Q: What is the target?

A: A protein of the RidA family, possibly a single domain of it. All structures and binding effects here are computed predictions rather than laboratory measurements.

Q: The target sequence is: MKVQITSDNAPAAIGPYSQAIDAGPLVFLSGQLPLDTAGRITGQDIESQTKQAFSNIAAILQTAGLDLGHVVKCQVFMTNLGDFGRMNAVYEATFKPFGTYPARTTVQAGALPKGALIEIDAIATKDRDGKK

The starting minibinder is: DDEDEEDEEVEVAEIRLGEDEYAVLTLRTTDIEEDGEEKERYSLRVDVYHNGGKPVYRLTATTTDREEFLEALERVLEVIERRIERNRRHHHH

Predicted complex (target, then binder):
């Protein structure tokens, strides 16, 4: 059974997809572009866009009572892997407060919607670190 | 069919999540006809509000399977519990 998750604090879905789906033990998030809630790209550099993508992920997770510490997997799509080190610094700062880092795939894409430099999707678990 | 009118039952509950936050849970059962077949459609909606404001979060599920509907309700109640717990920890900092 799928439960649709919708947050007004993240960019609205602009097509035939959900911001996120609670599928039971796991929550699957759509790829998050570095958009504000008005659907505009925020920031011109990779650092700003990476921060915004994670802010959108965090806002969506909050709807389910979760935070970035519940993320177990990220897929990172970048238009230029020359930016990897700068993206990675933001990624590290984002997850370091939560301890164990998510699993990650990073690849270069030919293009991303709206001319974004980065898109990130995530999978979160509802049982953080097996705690009761 | 009796003039194509759909019967609908609605249950509403308000749940306090914290000092400035509450949820409105809406359960809806609608008699429908789909492909010549009579069914019941179950829908679940939670709207989360901060005092006096617009809803800021929504959880929704719709199904014609009663067992799936009960599972979705259980998951939504878990979300509500997590939000109550999160608000409690915020107050304890």
């Amino acid at each position: 059974m799928k439960v649709q998750i919708t947050s007004d604090n993240a960019p609205a879905a602009i097509g035939p997809y959900s911001q996120a789906i609670d599928a039971g033990p796991l929550v699957f998030l759509s790829g998050q572009l570095p958009l504000d809630t008005a659907g505009r790209i925020t920031g011109q550099d990779i650092e700003s866009q990476t921060k915004q993508a994670f802010s959108n992920i965090a806002a969506i997770l909050q709807t389910a009572g979760l935070d970035l510490g519940h993320v177990v997997k990220c897929q990172v799509f970048m238009t230029n892997l020359g930016d990897f080190g700068r993206m990675n610094a933001v990624y590290e700062a984002t997850f370091k407060p939560f301890g164990t880092y998510p699993a990650r795939t990073t690849v270069q894409a030919g293009a991303l919607p709206k001319g974004a430099l980065i898109e990130i999707d995530a999978i979160a678990t509802k049982d953080r670190d097996g705690k009761k | 069919d009796d003039e194509d009118e759909e019967d609908e039952e609605v249950e509403v509950a308000e749940i306090r999540l914290g000092e400035d936050e509450y949820a409105v849970l809406t359960l809806r059962t609608t008699d429908i006809e789909e492909d010549g077949e009579e069914k019941e459609r179950y829908s679940l909606r939670v709207d989360v509000y901060h005092n006096g404001g617009k809803p800021v979060y929504r959880l929704t599920a719709t199904t014609t399977d009663r067992e799936e509907f009960l599972e979705a309700l259980e998951r939504v109640l878990e979300v509500i519990e997590r939000r109550i717990e999160r608000n409690r920890r915020h107050h304890h900092h």

Where is the site?

A: It spans the target's N-terminal stretch, M1 to N9, along with D22 to G24, a helix end and loop from Q62 to D67, and K126.

Q: The first trial is D31T, in the binder's second strand. Does it improve or worsen predicted binding?

A: Neither. The starting design has no reliable placement on the target, so D31 has no known partner, and the same goes for threonine. The start remains the best design so far.

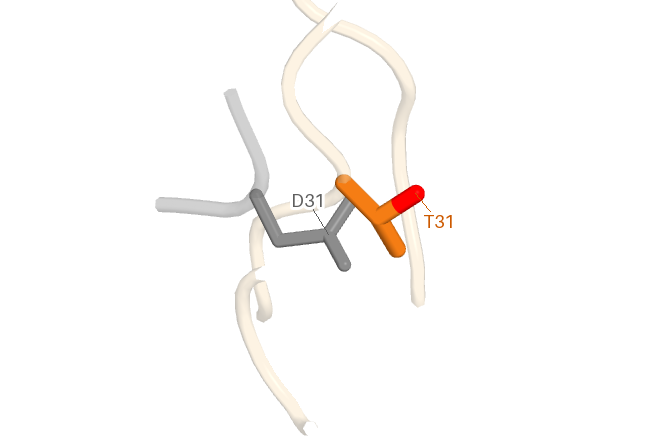
Binder mutation D31T, with no target residue near enough to draw; close-ups show old side chains gray, new ones orange and target residues blue. In every panel, a dashed line is a polar contact in that particular model; the description keeps to bonds found in a majority of the models.

Q: Next come R58Q and T60V in the fourth strand and E71A in the helix, none with established contacts. Are they neutral?

A: No, they are predicted to be detrimental and are discarded. The binder still has no dependable position, so contacts can't say why.

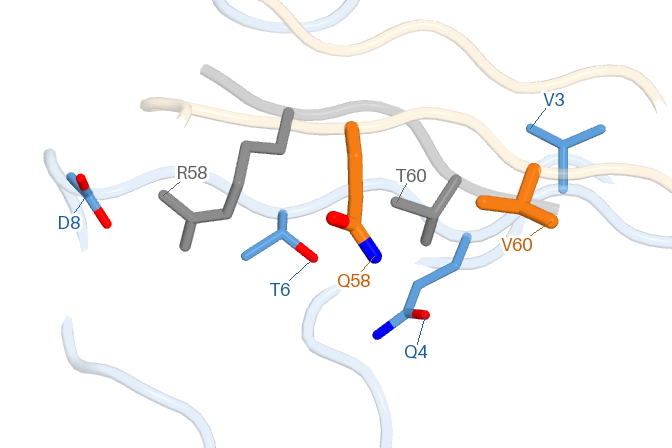
R58Q and T60V near target V3, Q4, T6 and D8.

Q: R75, in the helix, has no defined partner either. Does R75Q lose affinity?

A: No, it gains predicted affinity and is kept. The binder now has a defined pose, with Q75 hydrogen-bonding to target D22 and the backbones of M1 and D22, and resting against M1, V3 and G24. A shorter, neutral amide that both donates and accepts hydrogen bonds probably fits here better than arginine.

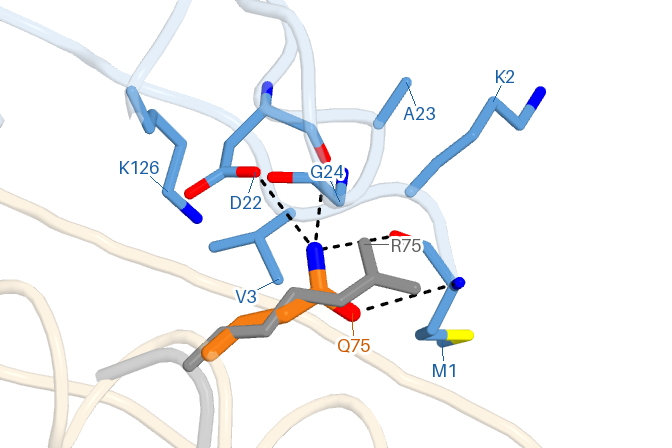
R75Q among target M1, V3, D22, G24 and K126.

Q: Third-strand V48 has no lasting contact, and helix residue R86 grazes target Q62 and L66. Would dropping V48I with R86M mean missing a better binder?

A: Yes, the pair is predicted to bind better, and both stay. I48 brushes target T63 and M86 lies against target G65, though binder L59 loses target I5. Methionine may suit that loop's uncharged surface, but neither mutation is isolated.

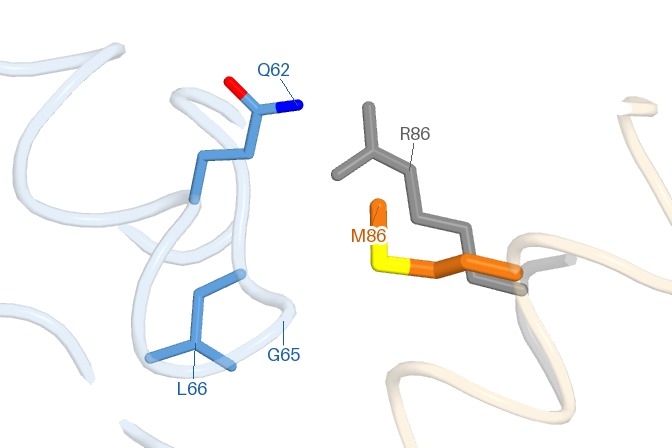
R86M beside target Q62, G65 and L66.

Q: Binder R58 pairs backbones with target T6, leans on it and forms a salt bridge with D8. V79, in the helix, touches target A64. Does R58K with V79T help or hurt?

A: Neither, by prediction, so the pair isn't adopted. K58 keeps the backbone bond and salt bridge but not the packing, while T79 still meets A64. Binder L59 trades target V3 for I5, and binder R82 gains packing against target K126.

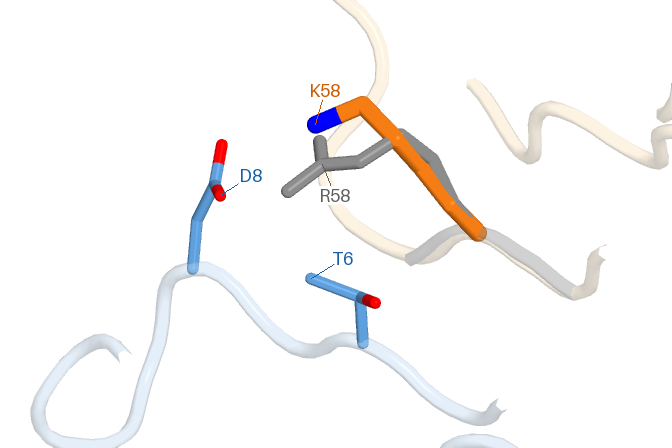
R58K with target T6 and D8.

Q: Is R58K alone, altering those same T6 and D8 contacts, neutral?

A: No, predicted binding declines, and arginine stays. Lysine again reaches D8 without packing against T6, so charge alone seems insufficient. V79T may have offset that cost in the previous trial.

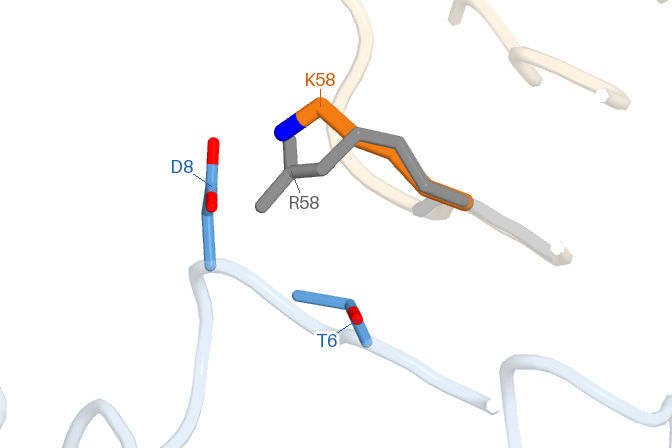
R58K alone, next to target T6 and D8.

Q: Does R58I, at that same position, lose affinity?

A: Yes, in the prediction, and it is rejected. Only its backbone bond to target T6 survives. Binder K54 picks up target D8, while binder Y57 loses its hydrogen bond to target N9. Arginine's combination of reach, charge and a flat packing surface appears to matter.

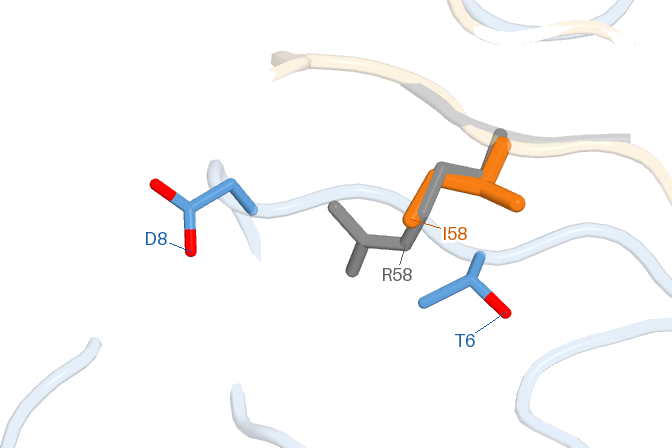
R58I facing target T6 and D8.

Q: Along the helix, A72 touches target M1, V79 touches A64, and R82 lies on G65 and L66 while bonding to the K126 backbone. Would skipping A72M, V79K and R82E cost me a better binder?

A: No, skip them. Predicted binding falls sharply and the pose becomes uncertain. Crowding at 72, a charge against target A64 or the charge reversal at 82 could each be responsible.

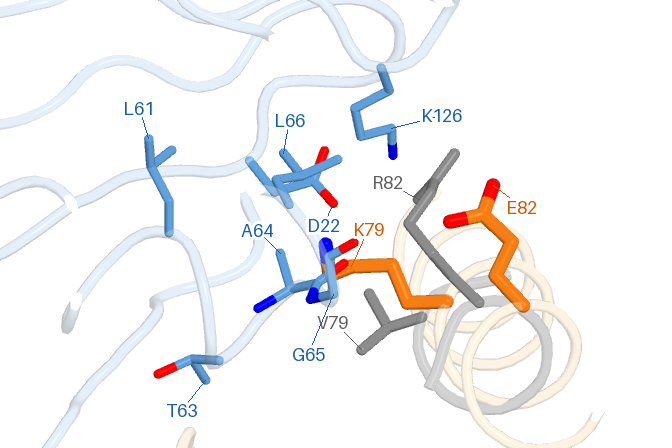
R82E and V79K overlaid on the earlier pose, near target A64, G65, L66 and K126.

Q: Binder L59 contacts target V3 and T63, binder T63 contacts target M1, and binder R89 sits near the like-charged target K132. Do L59Y, T63D and R89K improve or worsen binding?

A: They greatly worsen the prediction, leaving no trustworthy pose, and are dropped. Tyrosine may be too bulky and aspartate may dislike methionine's nonpolar surface, but the effects can't be separated.

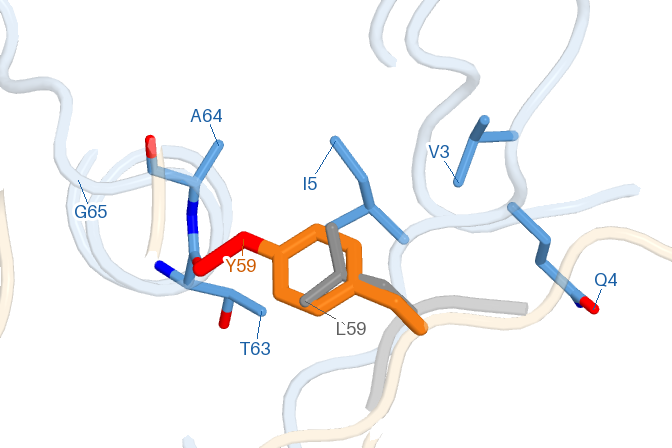
L59Y near target V3, I5 and T63.

Q: Fourth-strand Y57 rests against target S7, Q62 and T63 and hydrogen-bonds to N9 and Q62. Is Y57A neutral?

A: No, it is predicted to be beneficial and joins the best design so far. Alanine touches only target T63, so the contacts don't explain the gain. Perhaps removing the ring lets the strand settle more comfortably.

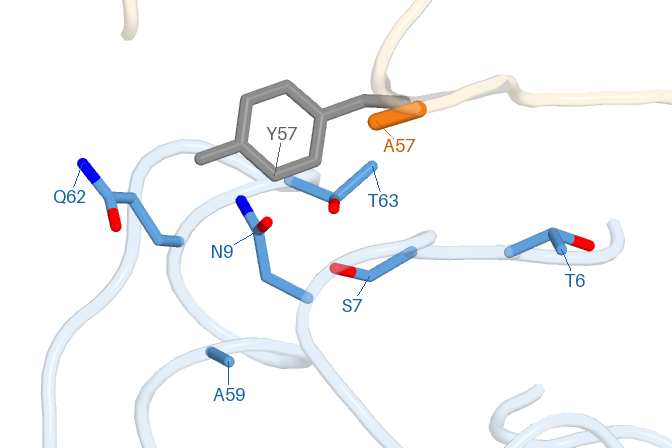
Y57A amid target S7, N9, Q62 and T63.

Q: I32 in the second strand and E67 in the helix make no persistent target contact. Does I32V with E67G lose affinity?

A: No, predicted affinity is preserved, probably because the replacements also stay off the interface. Neither is carried forward.

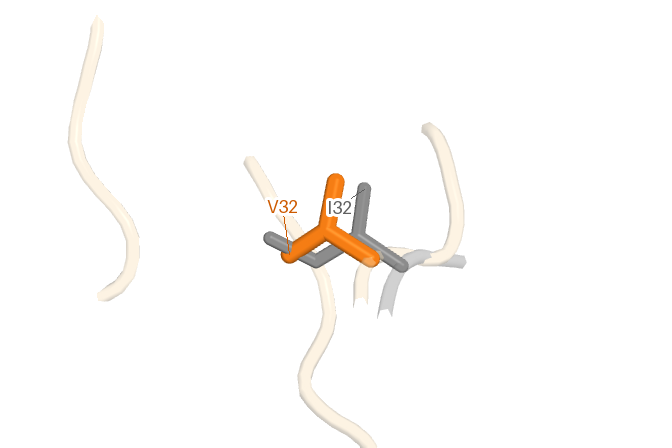
I32V, with no target residue close enough to show.

Q: Binder I48 skims target T63, Q75 bonds to M1 and D22, and helix residue R83 bonds to the Q62 backbone and touches T63. If I drop I48T, Q75H and R83L, do I miss anything?

A: No, drop them, as predicted binding is far worse. T48 loses contact. H75 touches target G24 and bonds to K126 instead of M1 and D22, and L83 touches target G65 with no bond to Q62. Binder L59 also loses target V3, and binder E78 loses its salt bridge with target K126. The missing hydrogen bonds are plausible culprits, though no single mutation can be blamed.

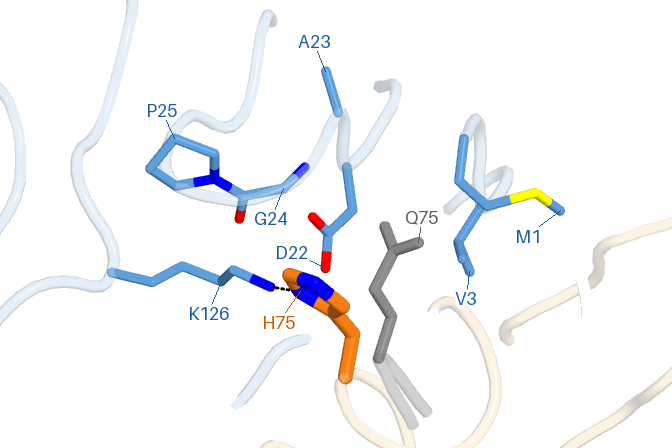
Q75H among target M1, D22, G24 and K126.

Q: Binder R58 still holds target T6 and D8, and R82 holds G65, L66 and K126. Do R58D and R82Q help or hurt?

A: They hurt badly in the prediction, with no credible placement left, and are rejected. Aspartate would likely repel target D8, though losing R82 may contribute too.

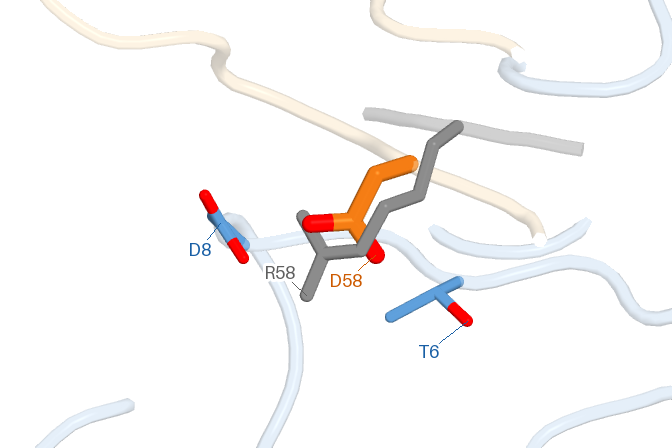
R58D superimposed on the earlier pose, by target T6 and D8.

Q: Helix residue E68 rests on target M1. Is E68I neutral?

A: No, it is predicted to be detrimental, so glutamate stays. Isoleucine still touches M1 and binder V76 gains target V3, but binder E78 loses its salt bridge to target K126. That loss may matter, though the contacts offer no clear explanation.

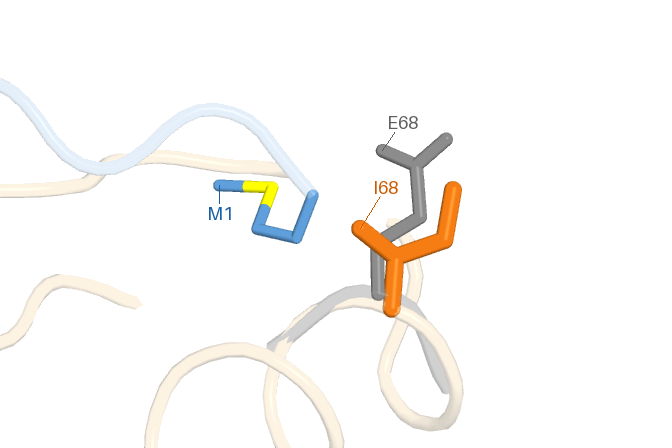
E68I beside target M1.

Q: Binder E5 is in a loop with no stable contact, fourth-strand T62 grazes target M1, and V79 touches target A64. Do E5P, T62E and V79A lose affinity?

A: No, they gain predicted affinity, and all are kept. Each position retains its earlier level of contact. Binder R82 moves its backbone hydrogen bond from target K126 to A64, while staying near K126's positive charge. The E78 salt bridge disappears here too, so it seems dispensable. A smaller residue at 79 might let the helix sit closer, but the credit belongs to the set.

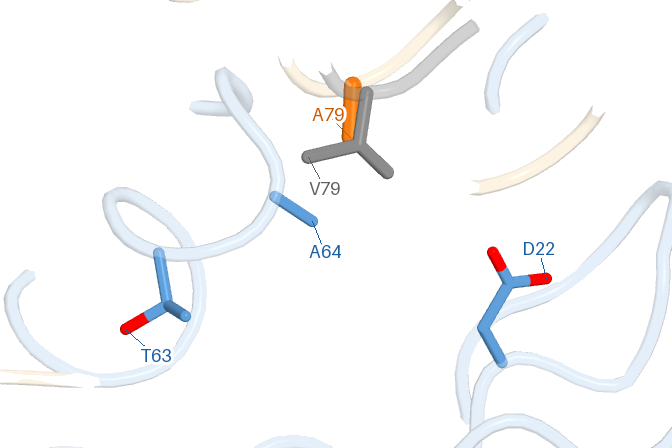
V79A near target D22, T63 and A64.

Q: Binder I48 and A57 both meet target T63, I48 only lightly, and R83 bonds to the target Q62 backbone. Would omitting I48V, A57L and R83Y mean missing a better binder?

A: No, predicted binding drops steeply and the pose is no longer reliable, so they are left out. Renewed bulk at 57 or loss of arginine's hydrogen bond could be the cause.

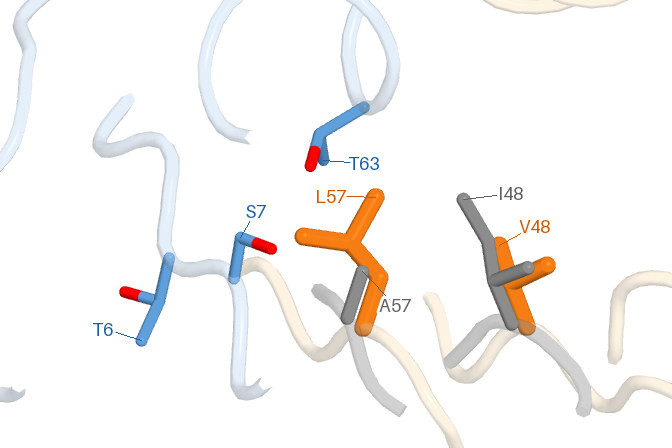
A57L and I48V placed on the earlier pose, near target T6, S7 and T63.

Q: Binder L59 nestles against target V3, I5 and T63, and E71 just reaches target M1. Do L59K and E71L improve or worsen binding?

A: They make the prediction much worse, with no settled pose, and are discarded. Burying lysine in that largely nonpolar patch is a likely cause, although E71L isn't ruled out.

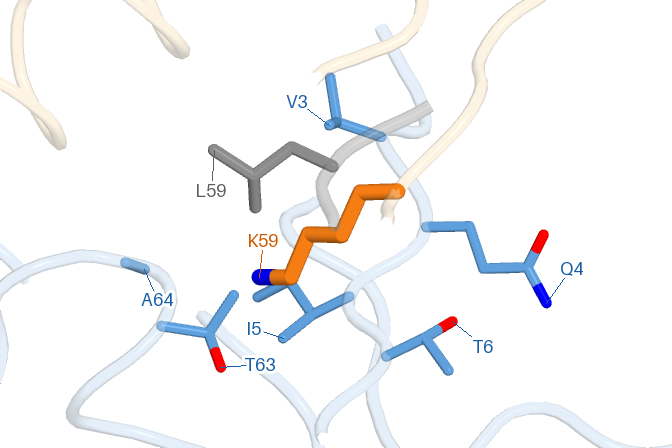
L59K set on the earlier pose, near target V3, I5 and T63.

Q: Which design is best overall?

A: The one carrying E5P, V48I, Y57A, T62E, R75Q, V79A and R86M. It is predicted to bind far better than the start, with a confidently modelled interface.

Its sequence is: DDEDPEDEEVEVAEIRLGEDEYAVLTLRTTDIEEDGEEKERYSLRVDIYHNGGKPVARLTAETTDREEFLEALEQVLEAIERRIEMNRRHHHH

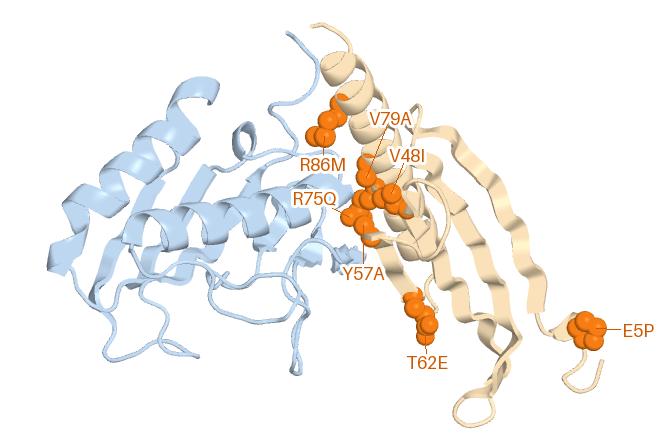
The final complex, with the target pale blue, the binder pale orange and side chains changed from the start as orange spheres.

Q: What does this target want from a binder?

A: The predictions favor a strand paired with the target's N-terminal strand, with binder positions 56, 58 and 60 making backbone hydrogen bonds to target D8, T6 and Q4. Along it they favor a small residue at 57, arginine at 58 for T6 and D8, and nonpolar leucine at 59 against V3, I5 and T63.

On the helix they favor glutamine at 75 for target M1 and D22, flanked by binder E68 and A72 on M1 and V76 on V3. The best design also has alanine at 79 against target A64, arginines at 82 and 83 bonding to the A64 and Q62 backbones, and methionine at 86 over Q62, G65 and L66, although none of these was changed alone.

They disfavor arginine at 75, tyrosine at 57, lysine or isoleucine at 58, and isoleucine at 68. Combined mutations also caution against an acid at 58, bulk or charge at 59, and replacing Q75, R82 or R83.